Engineer: The target is a nucleotide-binding protein of the UspA family: MYSDVLMPTDGSRSANGALRHVIEIASQWDATLHVLYVVDTRLARSGPLLETLRDEGRRAVRDVEVAGTQAGLTVVTEVTEGTPHEVILDYASGHGVDMIVMGTHGRTGLDRVVIGSVAERVVRQSPVPVLTVRFREP

The starting nanobody, numbered sequentially along its chain, is: QVQLVESGGGLVQAGGSLRLSCAASGIDVKYYLMAWYRQDPGKQRALVARILFGGRTKYDDSVKGRFTISRDNAKNTVHLQMNSLKPEDTAVYYCNAFDFWEFENYWGQGTQVTVSS

A model of the two together, with the target as the first chain:
């Protein structure tokens, strides 16, 4: 059913909490896993901070790539600059993505879902299914 | 502390069978990517078999149909049933767990498997 699954990440534990679920889903369908980190240009326009965010992005997608490859998946990674929800939606359209999987911010012991502004905008505007995954601290 | 303890290795004649066991503590094997690797002298560890969160298994082509990876959630163990053993299966076998929170691998001490002609 799904051939291309997109996982946006910001390198946080909450974002990467979706990783176990996305690997299970992609493995079920032998889908390609797309890992995207967006360098938010609204946060950084200067060299030192921008370079720090680029470096974090490269590390974040590499970590997820290692995990996905270790699970036997085909993984494609990208670090792109821009406005996060716009970059995510453009990537999904441009690469024929069939599903977007995003982590949400869940808190240990509270069992509430906090949906960030990026995820809310992606859910509202996505032409494909968006699965949101609540992260629970073990 | 995460600990993985392998057992069940030893010397066996070609065509024989062995069952390797990996007892895990400090993790729940159900929630980790569990695998068996082998290591030949002077070489990197190579994947033999893996078991995913939902129980889906994958094997190196050289062992497909002869080896079976399984998981016992109640005993928190992972096993490798090794049938129709060949001399080329001789190696040190390692249990592996991949931690998705820290992006780290945990390894056991290894267990020697020796298959004689």
């Amino acid at each position: 059913m799904y051939s291309d699954v997109l996982m946006p990440t910001d390198g946080s534990r909450s974002a990467n909490g979706a990783l176990r679920h996305v690997i299970e889903i992609a493995s079920q369908w032998d889908a390609t896993l797309h890992v995207l980190y967006v360098v938010d240009t609204r946060l950084a326009r200067s060299g030192p901070l921008l370079e720090t965010l680029r470096d974090e992005g490269r590390r974040a997608v590499r970590d997820v790539e290692v995990a996905g490859t270790q699970a036997g998946l085909t993984v494609v990674t990208e670090v792109t600059e821009g406005t996060p929800h716009e970059v995510i939606l453009d990537y999904a359209s441009g690469h024929g993505v069939d599903m977007i999987v995003m982590g949400t911010h869940g808190r240990t012991g509270l069992d509430r879902v906090v949906i960030g502004s990026v995820a809310e905008r992606v859910v509202r505007q996505s032409p494909v299914p968006v699965l949101t995954v609540r992260f629970r601290e073990p | 502390q995460v600990q993985l303890v392998e057992s069940g290795g030893g010397l066996v004649q070609a065509g024989g069978s062995l069952r390797l066991s990996c007892a895990a503590s400090g993790i729940d094997v159900k929630y980790y990517l569990m695998a068996w690797y082998r290591q030949d002298p002077g070489k990197q560890r190579a994947l033999v078999a893996r078991i995913l969160f939902g129980g889906r298994t994958k094997y190196d082509d050289s062992v497909k149909g002869r080896f079976t990876i399984s998981r016992d959630n109640a005993k928190n163990t992972v096993h490798l049933q090794m049938n129709s053993l060949k001399p080329e299966d001789t190696a040190v076998y390692y249990c592996n767990a991949f931690d998705f929170w820290e992006f780290e691998n945990y390894w056991g001490q290894g267990t020697q498997v020796t298959v004689s002609s």

Analyst: Every structure and effect here is a computed prediction, with no experimental confirmation.

Engineer: In the binder's CDR3, Phe100 rests on target Leu19, and Trp101 on target Arg13, Phe135 and Pro138. Are F100I and W101Y together likely to make it stickier?

Analyst: Yes, likely stickier, so this mutant becomes the working design. Ile100 reaches target Leu19, Arg20 and Ala67, while Tyr101 only grazes Asn16, Gly17 and Arg20. Binder Phe103 loses touch with Leu19. A compact, branched side chain may fit this helical surface better, but neither mutation can be credited alone.

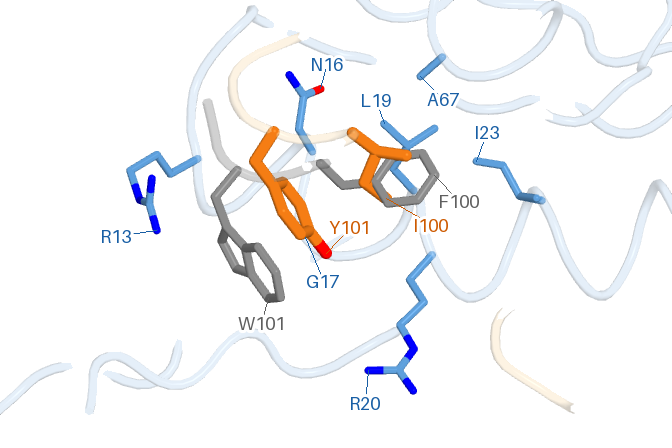
F100I and W101Y near target Arg13, Leu19, Arg20 and Ala67, with old side chains gray, new ones orange and target residues blue. The close-ups each come from a single predicted structure, whose polar contacts are dashed; the text follows the consensus of the predictions, so the two can differ.

Engineer: Phe53, in the binder's CDR2, lies against target Arg20, Ile23 and Glu24, and its backbone hydrogen-bonds to Glu24. Would F53L be a gain or a loss?

Analyst: A large predicted loss, with no reliable bound arrangement. Leucine is still hydrophobic, but probably cannot cover Ile23 and the long stems of its charged neighbours as a flat ring does.

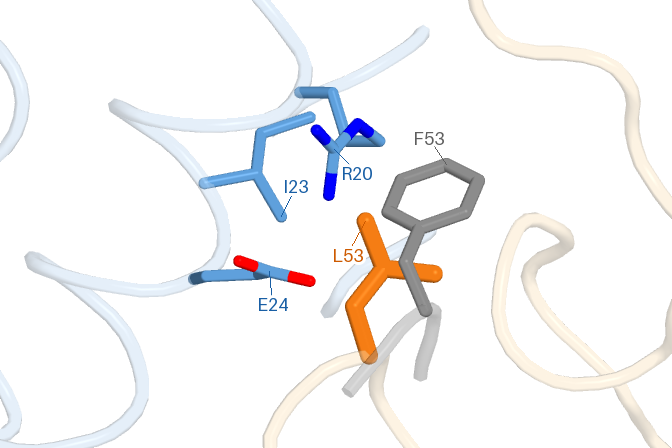
F53L beside target Arg20, Ile23 and Glu24.

Engineer: Binder Arg56, in CDR2, touches target Ser27 and Gln28, while Phe98, in CDR3, covers target Ala67 and Gln70. Would R56M with F98H be expected to raise or lower binding?

Analyst: Lower it sharply, most likely. The mutant has no dependable placement. It gives up a charge and makes a hydrophobic ring smaller and polar, and either could be responsible.

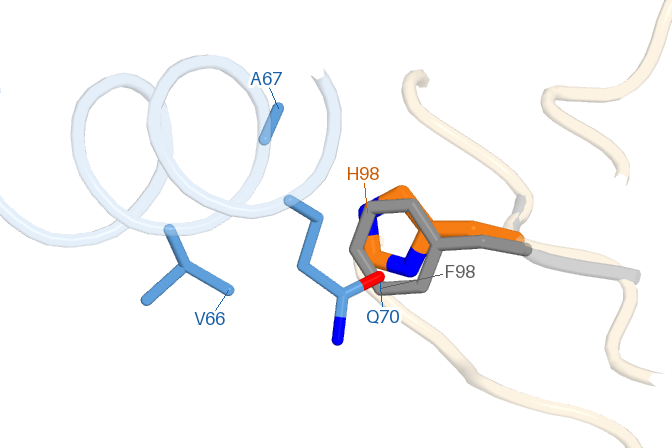
F98H beside target Val66, Ala67 and Gln70.

Engineer: Binder Phe103, in CDR3, contacts target Asp63 and Ala67. Would F103L be expected to bind better or worse than the working design?

Analyst: Better, by prediction, and the mutation is kept. Leu103 retains both partners and adds target Val66. Its branched tip presumably nestles among these small helix side chains more easily than a rigid ring.

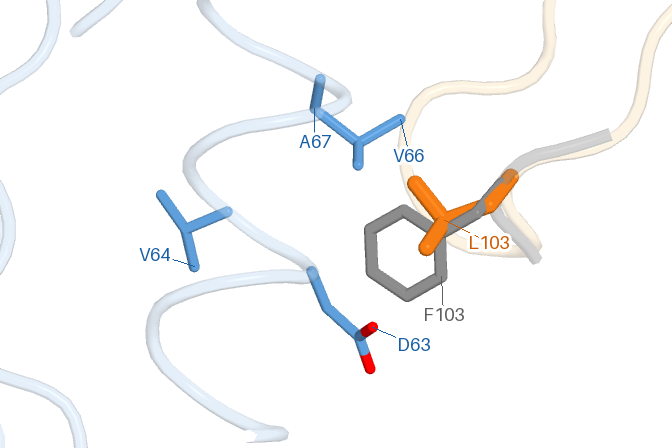
F103L beside target Asp63, Val64, Val66 and Ala67.

Engineer: Binder Phe98 still covers target Ala67 and Gln70. Is the mutant with F98V alone predicted to bind weaker or stronger?

Analyst: It is predicted to be much weaker, with no convincing complex. This isolates position 98, and suggests that hydrophobicity is insufficient without phenylalanine's reach or flat face.

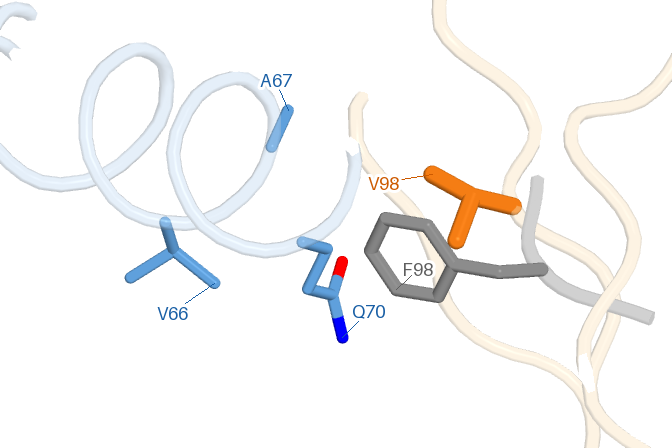
F98V beside target Val66, Ala67 and Gln70.

Engineer: F53S replaces the binder's ring on target Arg20, Ile23 and Glu24. K58P replaces a binder lysine just beyond it that brushes target Ala71 and Gly72. Which way does the predicted affinity move?

Analyst: Steeply downward in the prediction, and the docking becomes uncertain. Serine offers little hydrophobic surface, and proline could distort the binder's strand. Their effects cannot be separated here.

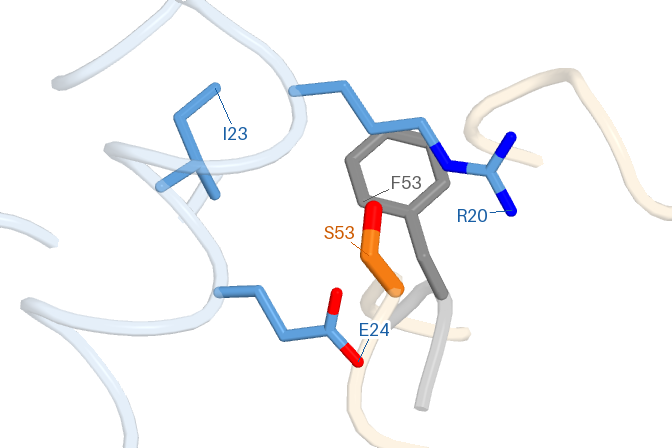
F53S beside target Arg20, Ile23 and Glu24.

Engineer: Leu33, in the binder's CDR1, sits against target Gln70 and Ala71. Is L33R likely to make it stickier?

Analyst: No, likely far less sticky, and no trustworthy binding geometry emerges. Arginine probably forces a long, charged side chain into a snug spot with no acidic partner.

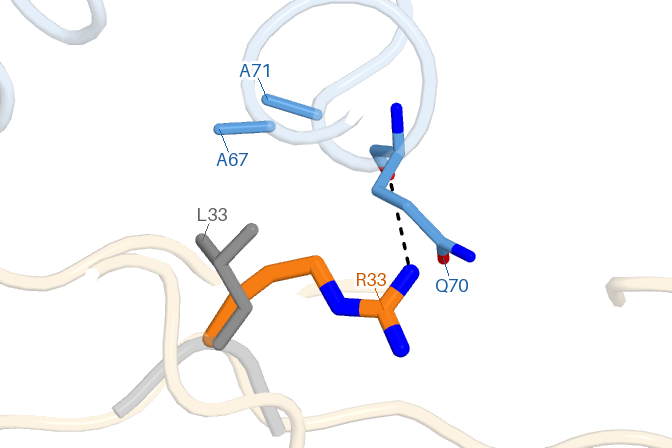
L33R beside target Ala67, Gln70 and Ala71.

Engineer: Binder Tyr31, in CDR1, leans on target Arg20, which binder Phe53 also touches along with Ile23 and Glu24. Would Y31R with F53L be a gain or a loss?

Analyst: A heavy predicted loss, leaving the binder's position unresolved. F53L was already damaging alone, so this says little about Y31R.

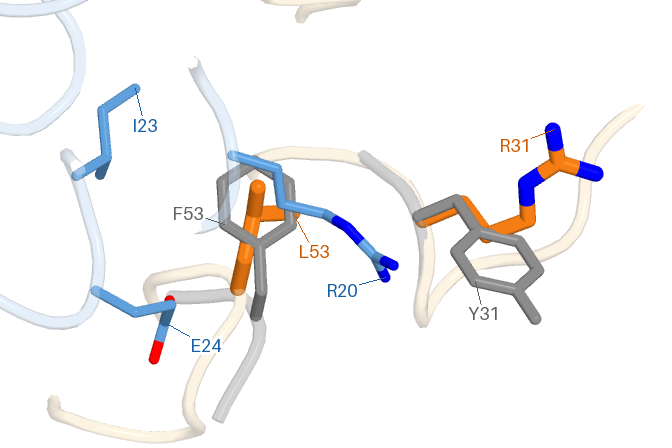
Y31R and F53L laid onto the earlier design's pose, near target Arg20, Ile23 and Glu24.

Engineer: Now Y31R, replacing the tyrosine on target Arg20, comes with K58L, replacing the lysine that skims target Ala71 and Gly72. Is that expected to raise or lower binding?

Analyst: Lower it, most likely. Arg31 hardly meets Arg20, and Leu58 stays as peripheral as the lysine. Binder Arg50 trades target Ala71 for more contact with Gln70, including a hydrogen bond, and binder Leu103 loses Ala67. Repulsion between Arg31 and Arg20 is plausible, though K58L may contribute.

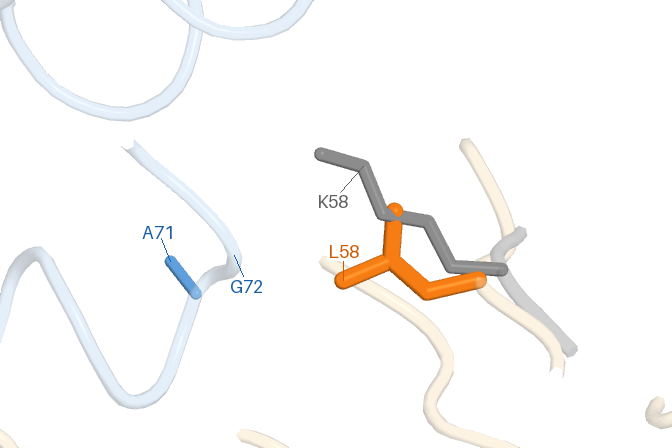
K58L beside target Ala71 and Gly72.

Engineer: Binder Leu52, in CDR2, touches target Ala71, and Phe98 touches target Ala67 and Gln70. Would L52F with F98V be predicted to bind better or worse?

Analyst: Far worse, as modelled, without a credible bound structure. F98V alone did the same, so a ring at 52 offers no evident rescue, and its own effect is unknown.

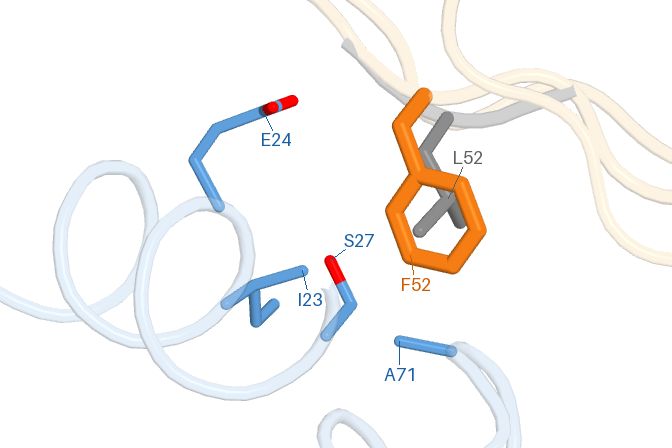
L52F beside target Ile23, Glu24, Ser27 and Ala71.

Engineer: F53Y and F98I change the binder's ring on target Arg20, Ile23 and Glu24 and its ring on Ala67 and Gln70. Is the predicted binding weaker or stronger?

Analyst: Much weaker, most likely, with no settled placement. Isoleucine may fall short at 98 as valine seems to, so this does not show whether 53 tolerates tyrosine's hydroxyl.

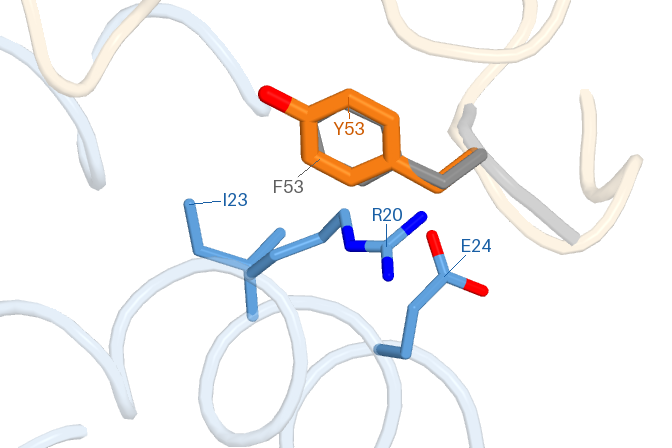
F53Y laid onto the earlier design's pose, near target Arg20, Ile23 and Glu24.

Engineer: Binder Arg56 now rests on target Ser27, with Phe98 still on Ala67 and Gln70. Where does the computed affinity go with R56H and F98N?

Analyst: Far downward, by prediction, and the complex is poorly defined. A small, polar asparagine fits the pattern of losses whenever Phe98 is replaced, though R56H is not isolated.

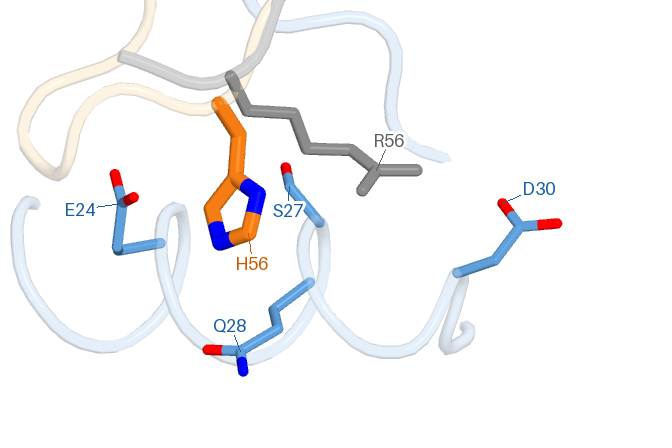
R56H beside target Glu24, Ser27, Gln28 and Asp30.

Engineer: F53L comes up alone again, now with Leu103 present, replacing the ring on target Arg20, Ile23 and Glu24. Is it likely to be stickier?

Analyst: No, likely far less sticky, again without a dependable docking. The CDR3 improvement apparently cannot compensate for losing this ring.

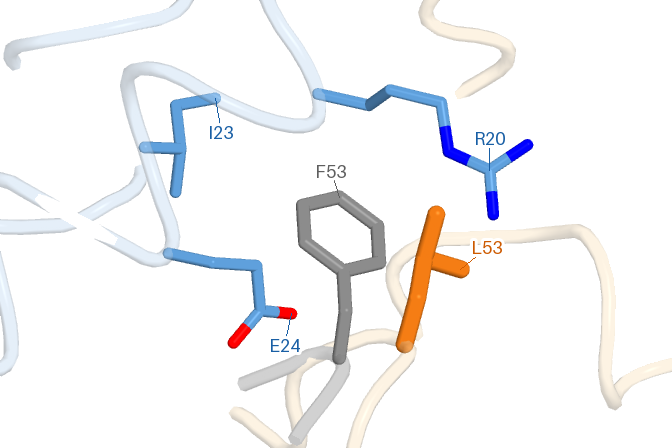
F53L beside target Arg20, Ile23 and Glu24.

Engineer: Binder Tyr31 contacts target Arg20, and Gly54, in CDR2, makes a backbone hydrogen bond to target Glu24. Would Y31R with G54P be a gain or a loss?

Analyst: A predicted loss. Arg31 again only grazes Arg20, although the backbone of binder Lys30 gains a hydrogen bond to it. Pro54 touches Glu24 but has no amide hydrogen to donate. Binder Phe53 also loses its bond to Glu24, and Arg50 loses target Ala71. Either mutation could account for the drop.

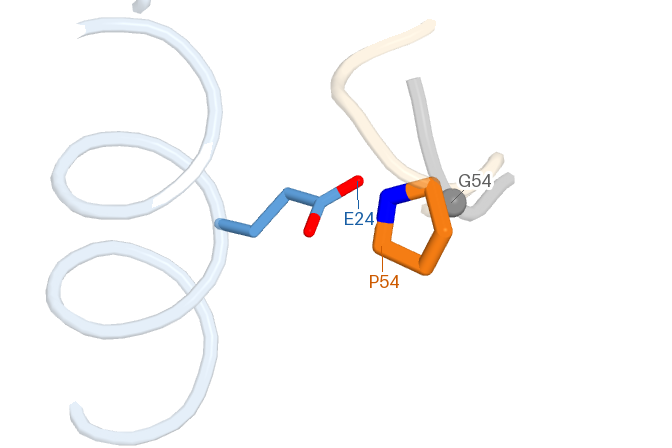
G54P beside target Glu24.

Engineer: Binder Arg56 lies against target Ser27, and Asn105, in CDR3, just brushes target Gln70. Would R56T with N105H be expected to raise or lower binding?

Analyst: Raise it, most likely, and both join the working design. Thr56 keeps Ser27 and hydrogen-bonds to target Glu24 through backbone and side chain, while binder Gly55 adds a backbone bond there. His105 settles against Gln70, which also gains a hydrogen bond from binder framework residue Tyr37. Phe53's side chain leaves Glu24, and Phe98 leaves Ala67. The loop seems to cradle the glutamate better, but the credit cannot be divided.

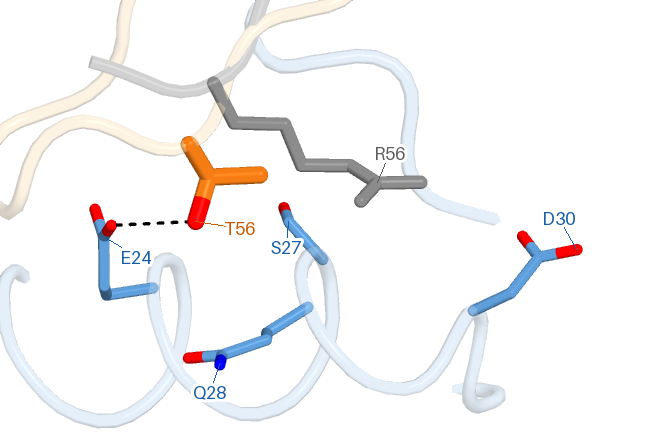
R56T beside target Glu24, Ser27, Gln28 and Asp30.

Engineer: Binder Gly54 and Thr56 both hydrogen-bond to target Glu24, and Thr56 touches Ser27. Would G54A with T56I be expected to bind better or worse?

Analyst: Neither; it is predicted to be about the same, so the working design stays. Ala54 keeps its backbone bond, while positions 55 and 56 lose theirs. Ile56 contacts target Ser27 and Gln28, and binder Phe53 regains side-chain contact with Glu24. Added packing may offset the lost hydrogen bonds.

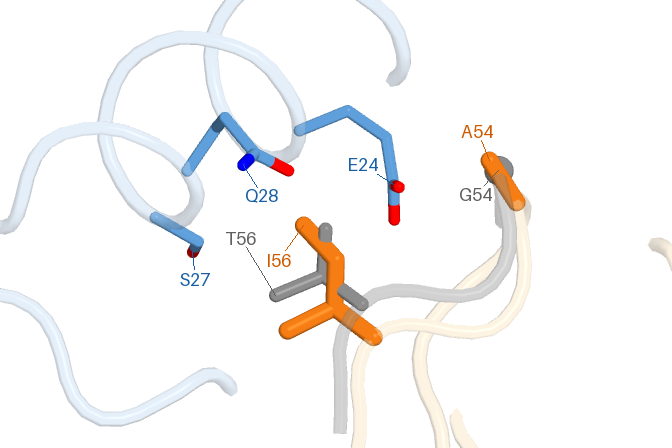
G54A and T56I beside target Glu24, Ser27 and Gln28.

Engineer: Which design is best overall?

Analyst: The one carrying R56T, F100I, W101Y, F103L and N105H. It is predicted to bind far better than the start, with moderate confidence in its interface: QVQLVESGGGLVQAGGSLRLSCAASGIDVKYYLMAWYRQDPGKQRALVARILFGGTTKYDDSVKGRFTISRDNAKNTVHLQMNSLKPEDTAVYYCNAFDIYELEHYWGQGTQVTVSS

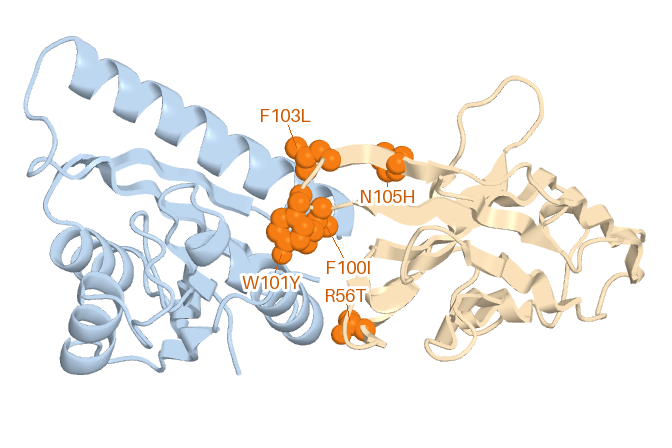
The whole final complex, with the target pale blue, the binder pale orange and side chains that differ from the start as orange spheres.

Engineer: What does this target want from a binder?

Analyst: The predictions favor covering two helical stretches of the target, Leu19 to Ser27 and Asp63 to Ala71. They favor phenylalanine at binder position 53, over Arg20 and Ile23, and at 98, against Gln70, with leucine at 33 beside Gln70 and Ala71. Branched hydrophobic residues suit 103 and probably 100, which meet at target Ala67, with Tyr101 alongside on Leu19.

Around target Glu24, they favor a CDR2 backbone free to donate hydrogen bonds. Threonine fits at 56, though isoleucine does about as well when paired with Ala54. Binder Tyr37 and Arg50 supply hydrogen bonds to Gln70, with His105 resting against it.

They argue against shrinking Phe53 or Phe98, or putting arginine at 33. Arginine at 31 and proline at 54 or 58 also look unfavorable, but appear only in combination with other mutations.